The antibody sits on a surface made mostly of one long, highly charged helix, bordered by the end of a shorter helix, a loop and the edge of a strand. Acidic side chains dominate, with a few basic ones among them, and greasy and aromatic side chains lie between the charges. The heavy chain covers the short helix and most of the long one, while the light chain covers the strand edge, the loop after it and the far end of the long helix.

The target is a DUF1488 domain-containing protein from Parashewanella. Every structure here is a predicted model, and every outcome was computed from such models rather than measured. Residues are numbered sequentially along each chain.

Target sequence: MNQSVIFTDSLEFNTKQNTIKFTAQSMGVDIPCYISTKQLSALLNEKVEPEKAMEVAESFRFDIEEHFEEKIDAEEFDENGAVFY

Starting antibody, heavy and light variable domains: VH: EVQLQESGPSLVKPSQTLSLTCSVTGDSIKIYPWSWIRKFPGNKLEYMGYINGNGKTNYHPSLKSRISITRDTSKNQYYLQLNSVTTEDTATYYCARGWLYYWGQGTSVTVSS VL: DIVLTQSPATLSVTPGDSVSLSCRASQSVNTRLHWYQQKSHESPRLLIKYASTLMSGIPSRFSGSGSGTDFTLSINSVETEDFGMYFCQQSQTLPLTFGGGTKLEIK

Predicted starting complex, target first:
Amino acid sequence: MNQSVIFTDSLEFNTKQNTIKFTAQSMGVDIPCYISTKQLSALLNEKVEPEKAMEVAESFRFDIEEHFEEKIDAEEFDENGAVFY
Amino acid sequence: EVQLQESGPSLVKPSQTLSLTCSVTGDSIKIYPWSWIRKFPGNKLEYMGYINGNGKTNYHPSLKSRISITRDTSKNQYYLQLNSVTTEDTATYYCARGWLYYWGQGTSVTVSS
Amino acid sequence: DIVLTQSPATLSVTPGDSVSLSCRASQSVNTRLHWYQQKSHESPRLLIKYASTLMSGIPSRFSGSGSGTDFTLSINSVETEDFGMYFCQQSQTLPLTFGGGTKLEIK
């Protein structure tokens, strides 16, 4: 049986932690998924300033969501049920 | 203001390579995905592929054997090459920024002997 | 590839009529379905993103609804400037795909 992981359209930037939050839904439960601006910079191969972080995340949305889905399928949750890139 | 403009030949002979340029002003091509789309006679739209801000590409499976999308970040331009064209490649070709949010004006290409 | 089927292919109306255009996806695209207008000799213009979000500068007589596989673009009181082609496009799965279009024409 294949479990369906669905990502919502909303992205949230946390300026204190410099992370972008993606929200996945699996079996009716919201799963927070985080990627840092440092990790976005690695994807872009260029430094990502905070004011561009959301645009870079959107540009790589297919790649980022696929990576999070793989981690959710592998049950790679932290102690709070979150997934990190 | 972001502007995209397609340029290239309007007539290409069968079996040749179609080469188009998208010139971008008002923004850098290092951040967004940059796409090529074409519209056939009869109003059918086909997404051809993109080059992302990091230079990696993704192509429509039906075109993968003959398409190439490249860029020159120093000129703020990206390019389409479509090899081995036939009359079925006759279309208006568009470039676009982001996930198809902003489109260029389009350039008409006819493939004919 | 996700196939998008638009109906009807042609819709003939009188200015002032209200109309609905249908787009059906071969599999779920959640809300990642977008609507474009293309008039003769112009580039496509994004009207609605993510099923229901009206783009800035687009008249409020346009609206979108749906999720999953069934989507509708509605035009309340069609104006003469609205005639042209309408396409849906999905961004759930690569490759991005378009519907076959609906031609909105004057009756």

In the starting model, heavy N52 and N54, in the second heavy loop, hydrogen-bonded through their side chains to the backbone of target S59 and L43. Heavy W99 reached the backbone of target E58 and packed on F62. On the light chain, R32 formed salt bridges with target D9 and E65, Y50 bonded to E58, and L94 and L96 rested on F62. This design was the first reference.

Round 1 combined four mutations: N to D at heavy 52, G to S at heavy 53, N to F at heavy 54, and R to K at light 32. The predicted effect was strongly negative, and the reference stayed. The variant could not be placed reliably on the target, so its new contacts cannot be read. At stake were both asparagine hydrogen bonds and the arginine's salt bridges. One plausible contributor is the new negative charge at heavy 52, on a surface already rich in acid, but the four changes cannot be separated.

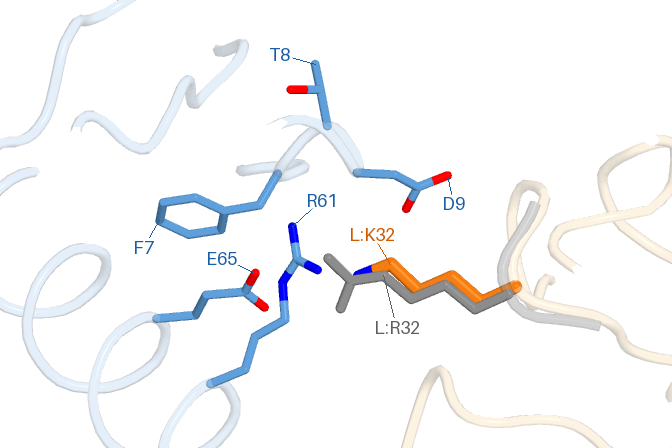
R to K at light 32, laid onto the earlier design's pose, with the old side chain in gray, the new one in orange and target residues F7, T8, D9, R61 and E65 in blue. Here and below, any dashes link polar atoms that lie close in one sampled model; only those that persist from model to model count as bonds in the text.

Round 2 took the same reference and carried I to V at heavy 31, P to V at heavy 33, Y to F at light 50, and L to Y at light 94. It was predicted to rank far worse, so nothing was kept. Heavy I31 had packed on target K52 and P33 on S59, while light Y50 had bonded to E58 and L94 had sat on F62. Again the model gave no dependable placement. Phenylalanine lacks the hydroxyl that tyrosine can use for hydrogen bonding, which may have cost something at light 50, though the other three changes could matter as much.

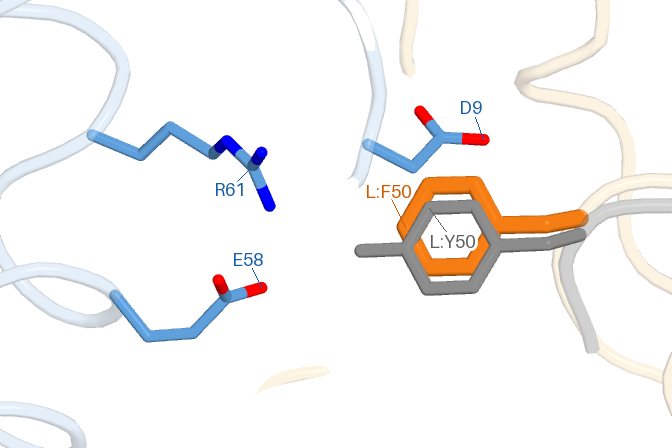
Y to F at light 50, laid onto the earlier design's pose, with target residues D9, E58 and R61.

Round 3 brought N to T at heavy 54, with R to K, Y to I and L to I at light 32, 50 and 94. This set, too, was expected to hurt badly, and the reference was unchanged. The heavy asparagine had held the backbone of target L43, and the three light residues had covered D9, E58, E65 and F62. With no trustworthy pose for the variant, the contacts cannot say which change did the harm. Isoleucine's inability to replace tyrosine's polar contact is one possible factor.

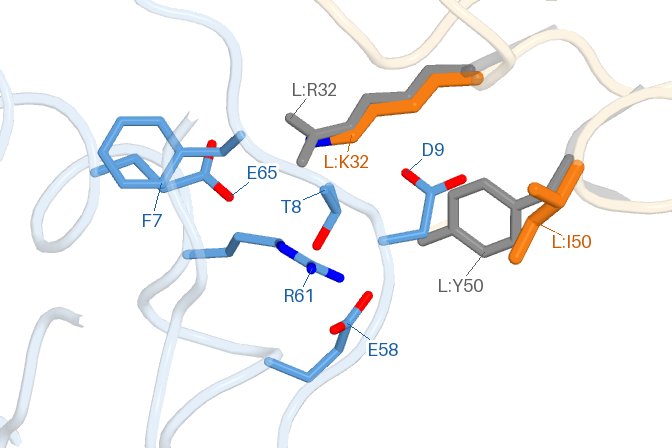
R to K at light 32 and Y to I at light 50, laid onto the earlier design's pose, with target residues F7, T8, D9, E58, R61 and E65.

Round 4 paired P to V at heavy 33 with three light-chain mutations: N to F at position 30, S to L at 91, and Q to R at 92. The predicted effect was positive, and all four were carried into a new reference. Heavy V33 still packed on target S59 and added a hydrogen bond to it from its own backbone. Light F30 now packed on I6, which its predecessor had hardly met; L91 and R92 made only slight contact with F62. Elsewhere, heavy D27 gained a salt bridge with K52, while Y32 lost its bond to E55 and N52 its bond to the backbone of S59. A greasy ring against a greasy isoleucine probably suits light 30, but the gain belongs to the group.

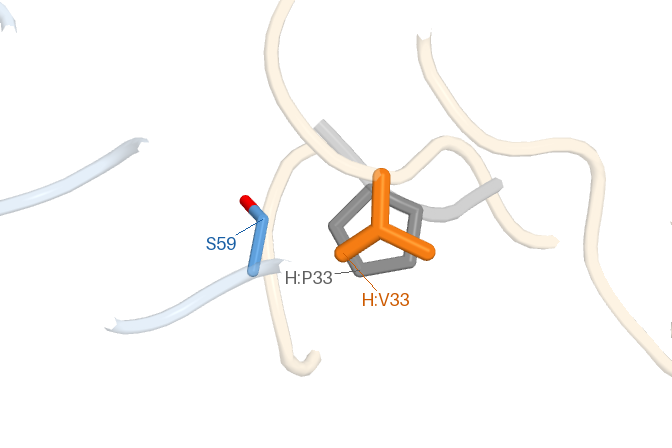
P to V at heavy 33, with target residue S59.

Round 5 was a single mutation in the third heavy loop, R to T at position 97. It was predicted to rank worse, and the reference kept its arginine. R97 had formed a salt bridge with target E55; T97 made no lasting contact with the target. Heavy Y32 picked up a hydrogen bond to the same glutamate, apparently without making up the difference. The likeliest reason is the loss of a positive charge facing an acidic residue.

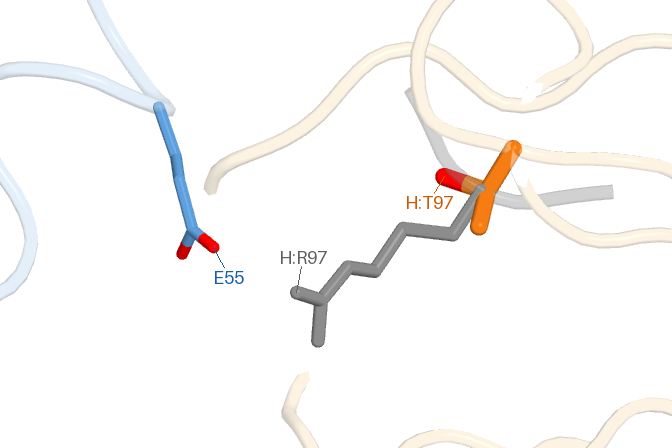
R to T at heavy 97, with target residue E55.

Round 6 changed only light position 30, in the first loop, from F to L. The prediction showed essentially no change, so phenylalanine stayed in the reference. Both side chains packed on target I6, and the variant also showed a salt bridge between heavy K56 and D63. The spot appears to need greasy bulk more than an aromatic ring.

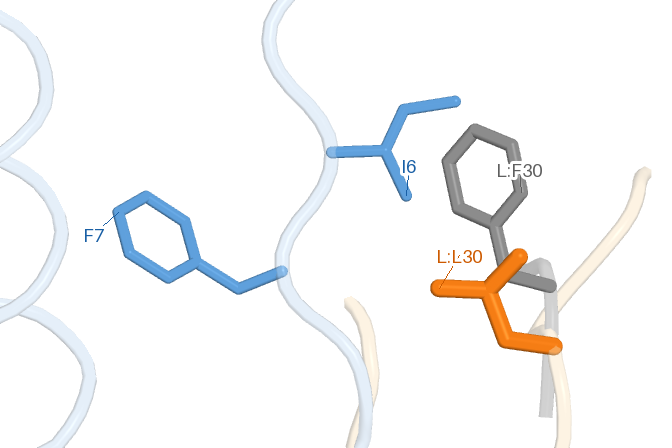
F to L at light 30, with target residues I6 and F7.

Round 7 joined R to T at light 32 with Y to I at light 50. The pair was expected to hurt badly and was dropped. R32 had bridged target E65, bonded through its side chain to the backbone of F7 and T8, and packed on R61 despite the like charge. T32 kept only a hydrogen bond to D9. Y50 had packed on D9 and E58 and bonded to E58 and R61, whereas I50 just grazed D9. New contacts elsewhere, including heavy K56 with D63, did not rescue the prediction. Losing the arginine's charge opposite E65 is a reasonable suspect, though the two mutations were not separated.

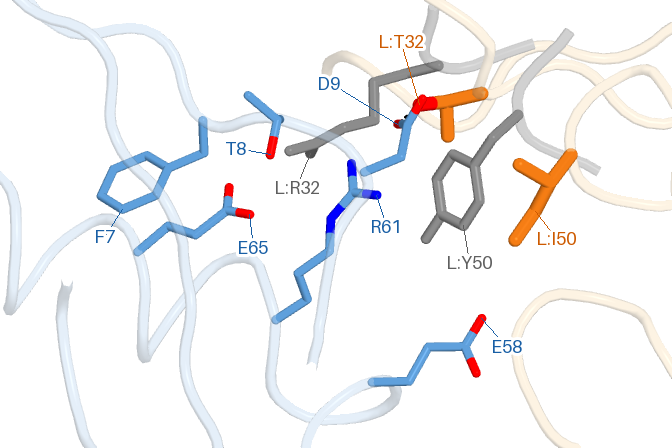
R to T at light 32 and Y to I at light 50, with target residues F7, T8, D9, E58, R61 and E65.

Round 8 replaced N with V at heavy 54, alone. By prediction it was level with the reference, which therefore kept N54. The asparagine's hydrogen bond to the backbone of target L43 disappeared, but valine still packed on L44 and F60, and heavy K56 gained a salt bridge with D63. Valine's greasy contact may offset the lost polar one.

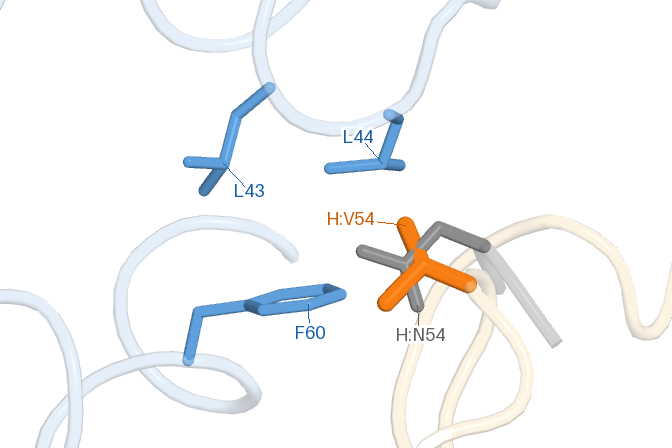
N to V at heavy 54, with target residues L43, L44 and F60.

Round 9 was another single mutation, L to Y at light 96, in the third light loop. It was predicted to rank far worse, and leucine remained. In the reference L96 made only light contact with target F62, yet the tyrosine variant had no reliable placement at all. The larger side chain may simply not fit there.

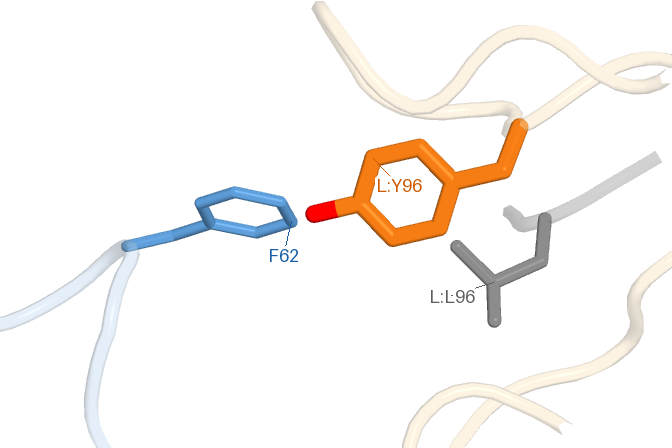
L to Y at light 96, with target residue F62.

Round 10 altered three neighbors in the first heavy loop, K to H at 30, I to W at 31 and Y to H at 32, together with R to W at light 92. The predicted effect was negative, and the reference stood. Several contacts actually grew: H30 bonded to target E46, W31 still packed on L44 and K52, and light W92 packed on M1 and I6. H32, however, kept E55 but lost V56. Heavy V33 lost its backbone hydrogen bond to S59, and R97 its salt bridge with E55. The bulkier tryptophan may have disturbed the neighboring contacts, but four changes came at once.

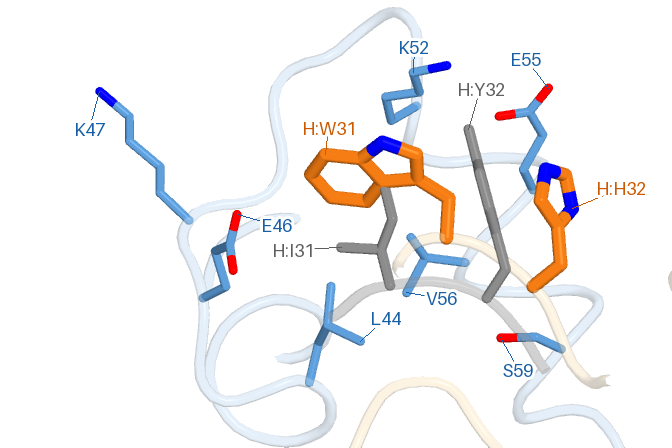
I to W at heavy 31 and Y to H at heavy 32, with target residues L44, E46, K47, K52, E55, V56 and S59.

Round 11 changed N to L at heavy 52, in the second loop. The mutation was predicted to help, and it entered the reference. Both side chains packed on target F60; in the variant, heavy K56 also formed a salt bridge with D63 and Y101 packed on E58. A greasy side chain is probably the better partner for an aromatic ring, especially as N52 no longer had a hydrogen bond to lose.

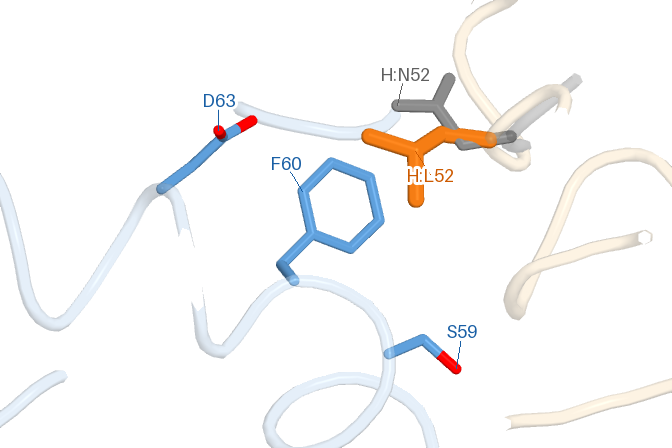
N to L at heavy 52, with target residues S59, F60 and D63.

Round 12 returned to heavy 54, this time with N to L. The variant was expected to hurt badly, and asparagine was retained. L54 lost the hydrogen bond to the backbone of target L43 but still packed on L44 and F60. Heavy I31 moved off K52 toward E46 and V56, and light R32 lost its bonds to the backbone of F7 and T8. Because valine gave up the same L43 bond without a predicted penalty, that loss alone does not explain the size of this drop, and the contacts offer no clear answer.

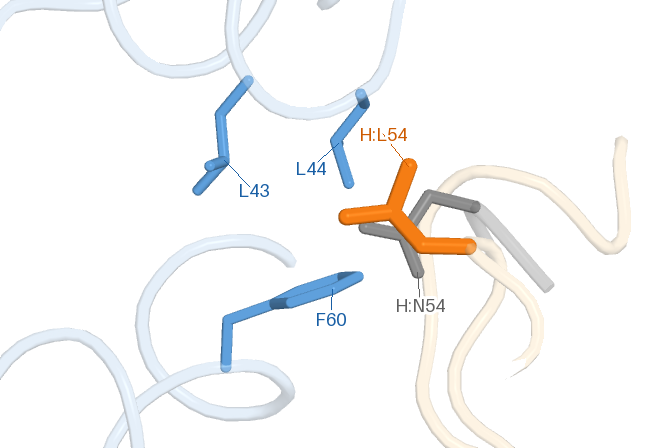
N to L at heavy 54, with target residues L43, L44 and F60.

Round 13 coupled V to I at light 29 with Y to G at light 50. No real difference was predicted, and the reference was left alone. Position 29 had no lasting target contact before or after. G50 merely skimmed D9, giving up the tyrosine's bonds to E58 and R61, and heavy W99 and Y101 stopped packing on E58. In exchange, light F30 spread onto T8 and Q25, and R32 packed on D9. These new contacts may have balanced the losses.

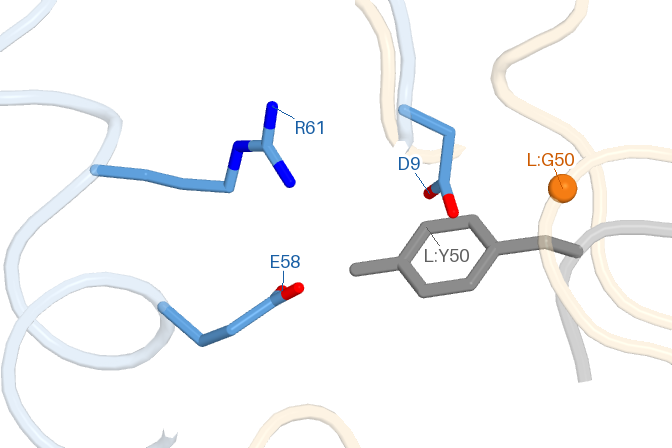
Y to G at light 50, with target residues D9, E58 and R61.

Round 14 put Y to G at light 50 beside Y to R at heavy 101. Once more the prediction was neutral, and neither mutation was adopted. Heavy Y101 had bonded to and packed on target E58, but R101 found no steady partner. G50 again left E58 and R61, while light F30 gained packing on F7 and T8, and heavy W99 gained a side-chain bond to the backbone of S59. Gains and losses seem roughly to cancel.

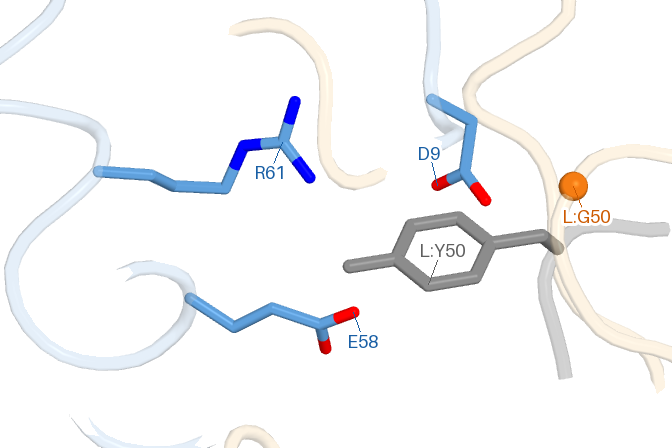
Y to G at light 50, with target residues D9, E58 and R61.

Round 15 combined Y to R at heavy 32 with L to I at heavy 52. It was predicted to rank far worse, and the reference held. R32 formed a salt bridge with target E55 but also sat near the like-charged K52, and Y32's packing on V56 was gone. I52 still packed on F60. Heavy D27 lost its salt bridge with K52, K30 its packing on E46, and I31 its packing on L44. Repulsion between the new arginine and K52 may have contributed, though the isoleucine cannot be cleared.

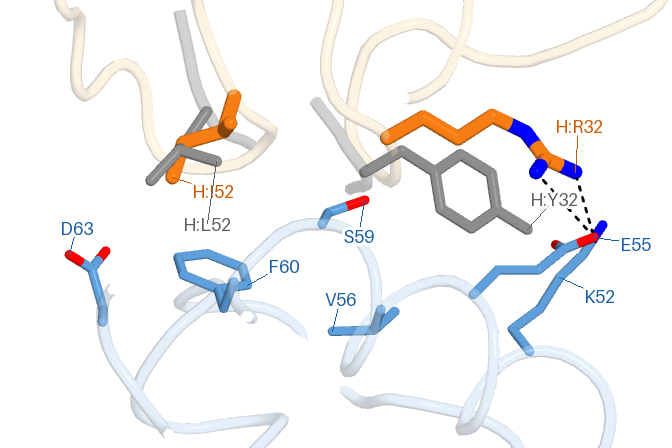
Y to R at heavy 32 and L to I at heavy 52, with target residues K52, E55, V56, S59, F60 and D63.

Round 16 joined W to L at heavy 34, in the first loop, with Y to G at light 50. This pair was predicted to rank better, and both mutations went into the reference. Position 34 had no steady target contact with either residue. G50 gave up the tyrosine's contacts as before, while light F30 extended onto T8 and Q25 and heavy I31 onto V56. Two salt bridges vanished, D27 with K52 and R97 with E55. The contacts do not account for the improvement; an effect of leucine within the antibody itself is possible but unproven.

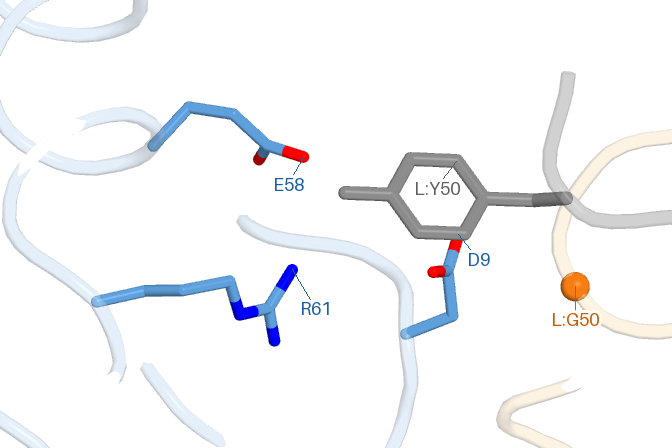
Y to G at light 50, with target residues D9, E58 and R61.

Round 17 set L to V at heavy 52 alongside R to F at light 32. The predicted effect was strongly negative, and neither was kept. V52 still packed on target F60. F32 packed on F7, T8, D9 and R61, but could not replace the arginine's salt bridge with E65 or its bond to the backbone of F7. Heavy N54 also lost its packing on L44, and light K49 its salt bridge with D9. An uncharged ring is probably a poor substitute beside these acids, though the valine may share the blame.

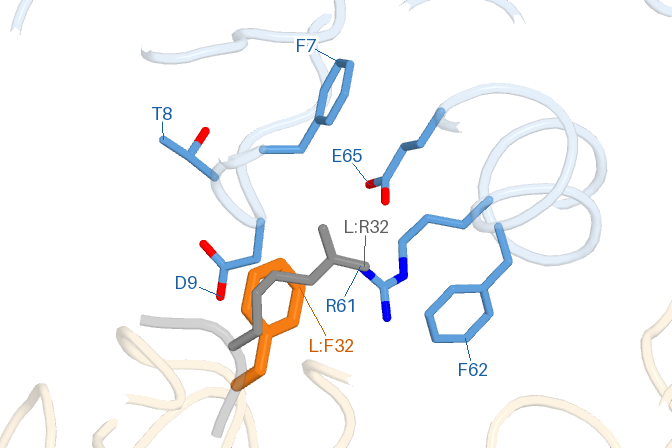
R to F at light 32, with target residues F7, T8, D9, R61, F62 and E65.

The best design overall was therefore the reference set in round 16, predicted to rank far better than the start. It carries V33, L34 and L52 on the heavy chain and F30, G50, L91 and R92 on the light.

Final antibody, heavy and light variable domains: VH: EVQLQESGPSLVKPSQTLSLTCSVTGDSIKIYVLSWIRKFPGNKLEYMGYILGNGKTNYHPSLKSRISITRDTSKNQYYLQLNSVTTEDTATYYCARGWLYYWGQGTSVTVSS VL: DIVLTQSPATLSVTPGDSVSLSCRASQSVFTRLHWYQQKSHESPRLLIKGASTLMSGIPSRFSGSGSGTDFTLSINSVETEDFGMYFCQQLRTLPLTFGGGTKLEIK

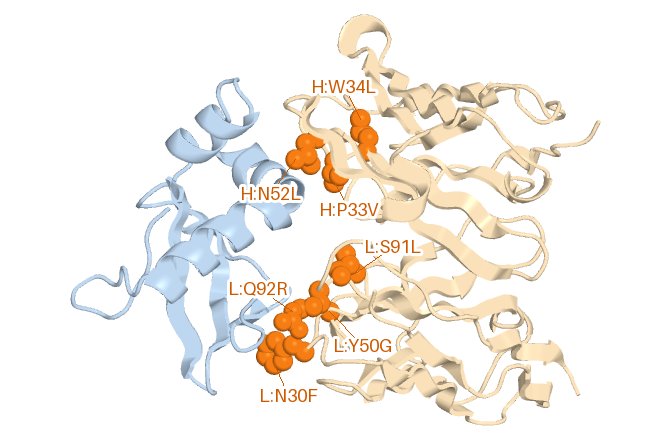
The whole final complex, with the target in pale blue, the binder in pale orange and the side chains that differ from the start as orange spheres.

What the predictions favor on this target is greasy contact on its few exposed hydrophobic residues, framed by positive charge near its acids. Heavy 52 should be leucine against F60; isoleucine, valine and aspartate appeared only in losing combinations. Heavy 54 suits asparagine, which holds the backbone of L43, or valine, but not leucine. Heavy W99, never mutated, covers E58 and F62. At heavy 31 and 32, isoleucine and tyrosine remain the safer choices, since every replacement came in a group that lost.

On the light chain, position 30 wants greasy bulk against I6, and phenylalanine and leucine looked equivalent. Position 32 most likely needs arginine, close to E65 and D9; lysine, threonine and phenylalanine all fell in losing groups, so the case is consistent but not isolated. Leucine belongs at 96, where tyrosine alone was heavily penalized, and is the prudent choice at 94. Position 50 can be glycine, even though tyrosine made more contacts.

Basic residues pay where they face acid, as heavy K56 does with D63 and light K49 with D9 and E58. Losing heavy R97 was predicted to hurt, yet its salt bridge was absent from the final model, so its role is less certain. The things to avoid are added negative charge near the acidic helix, new positive charge beside K52, and extra bulk at light 96. A longer list of contacts did not guarantee a better prediction.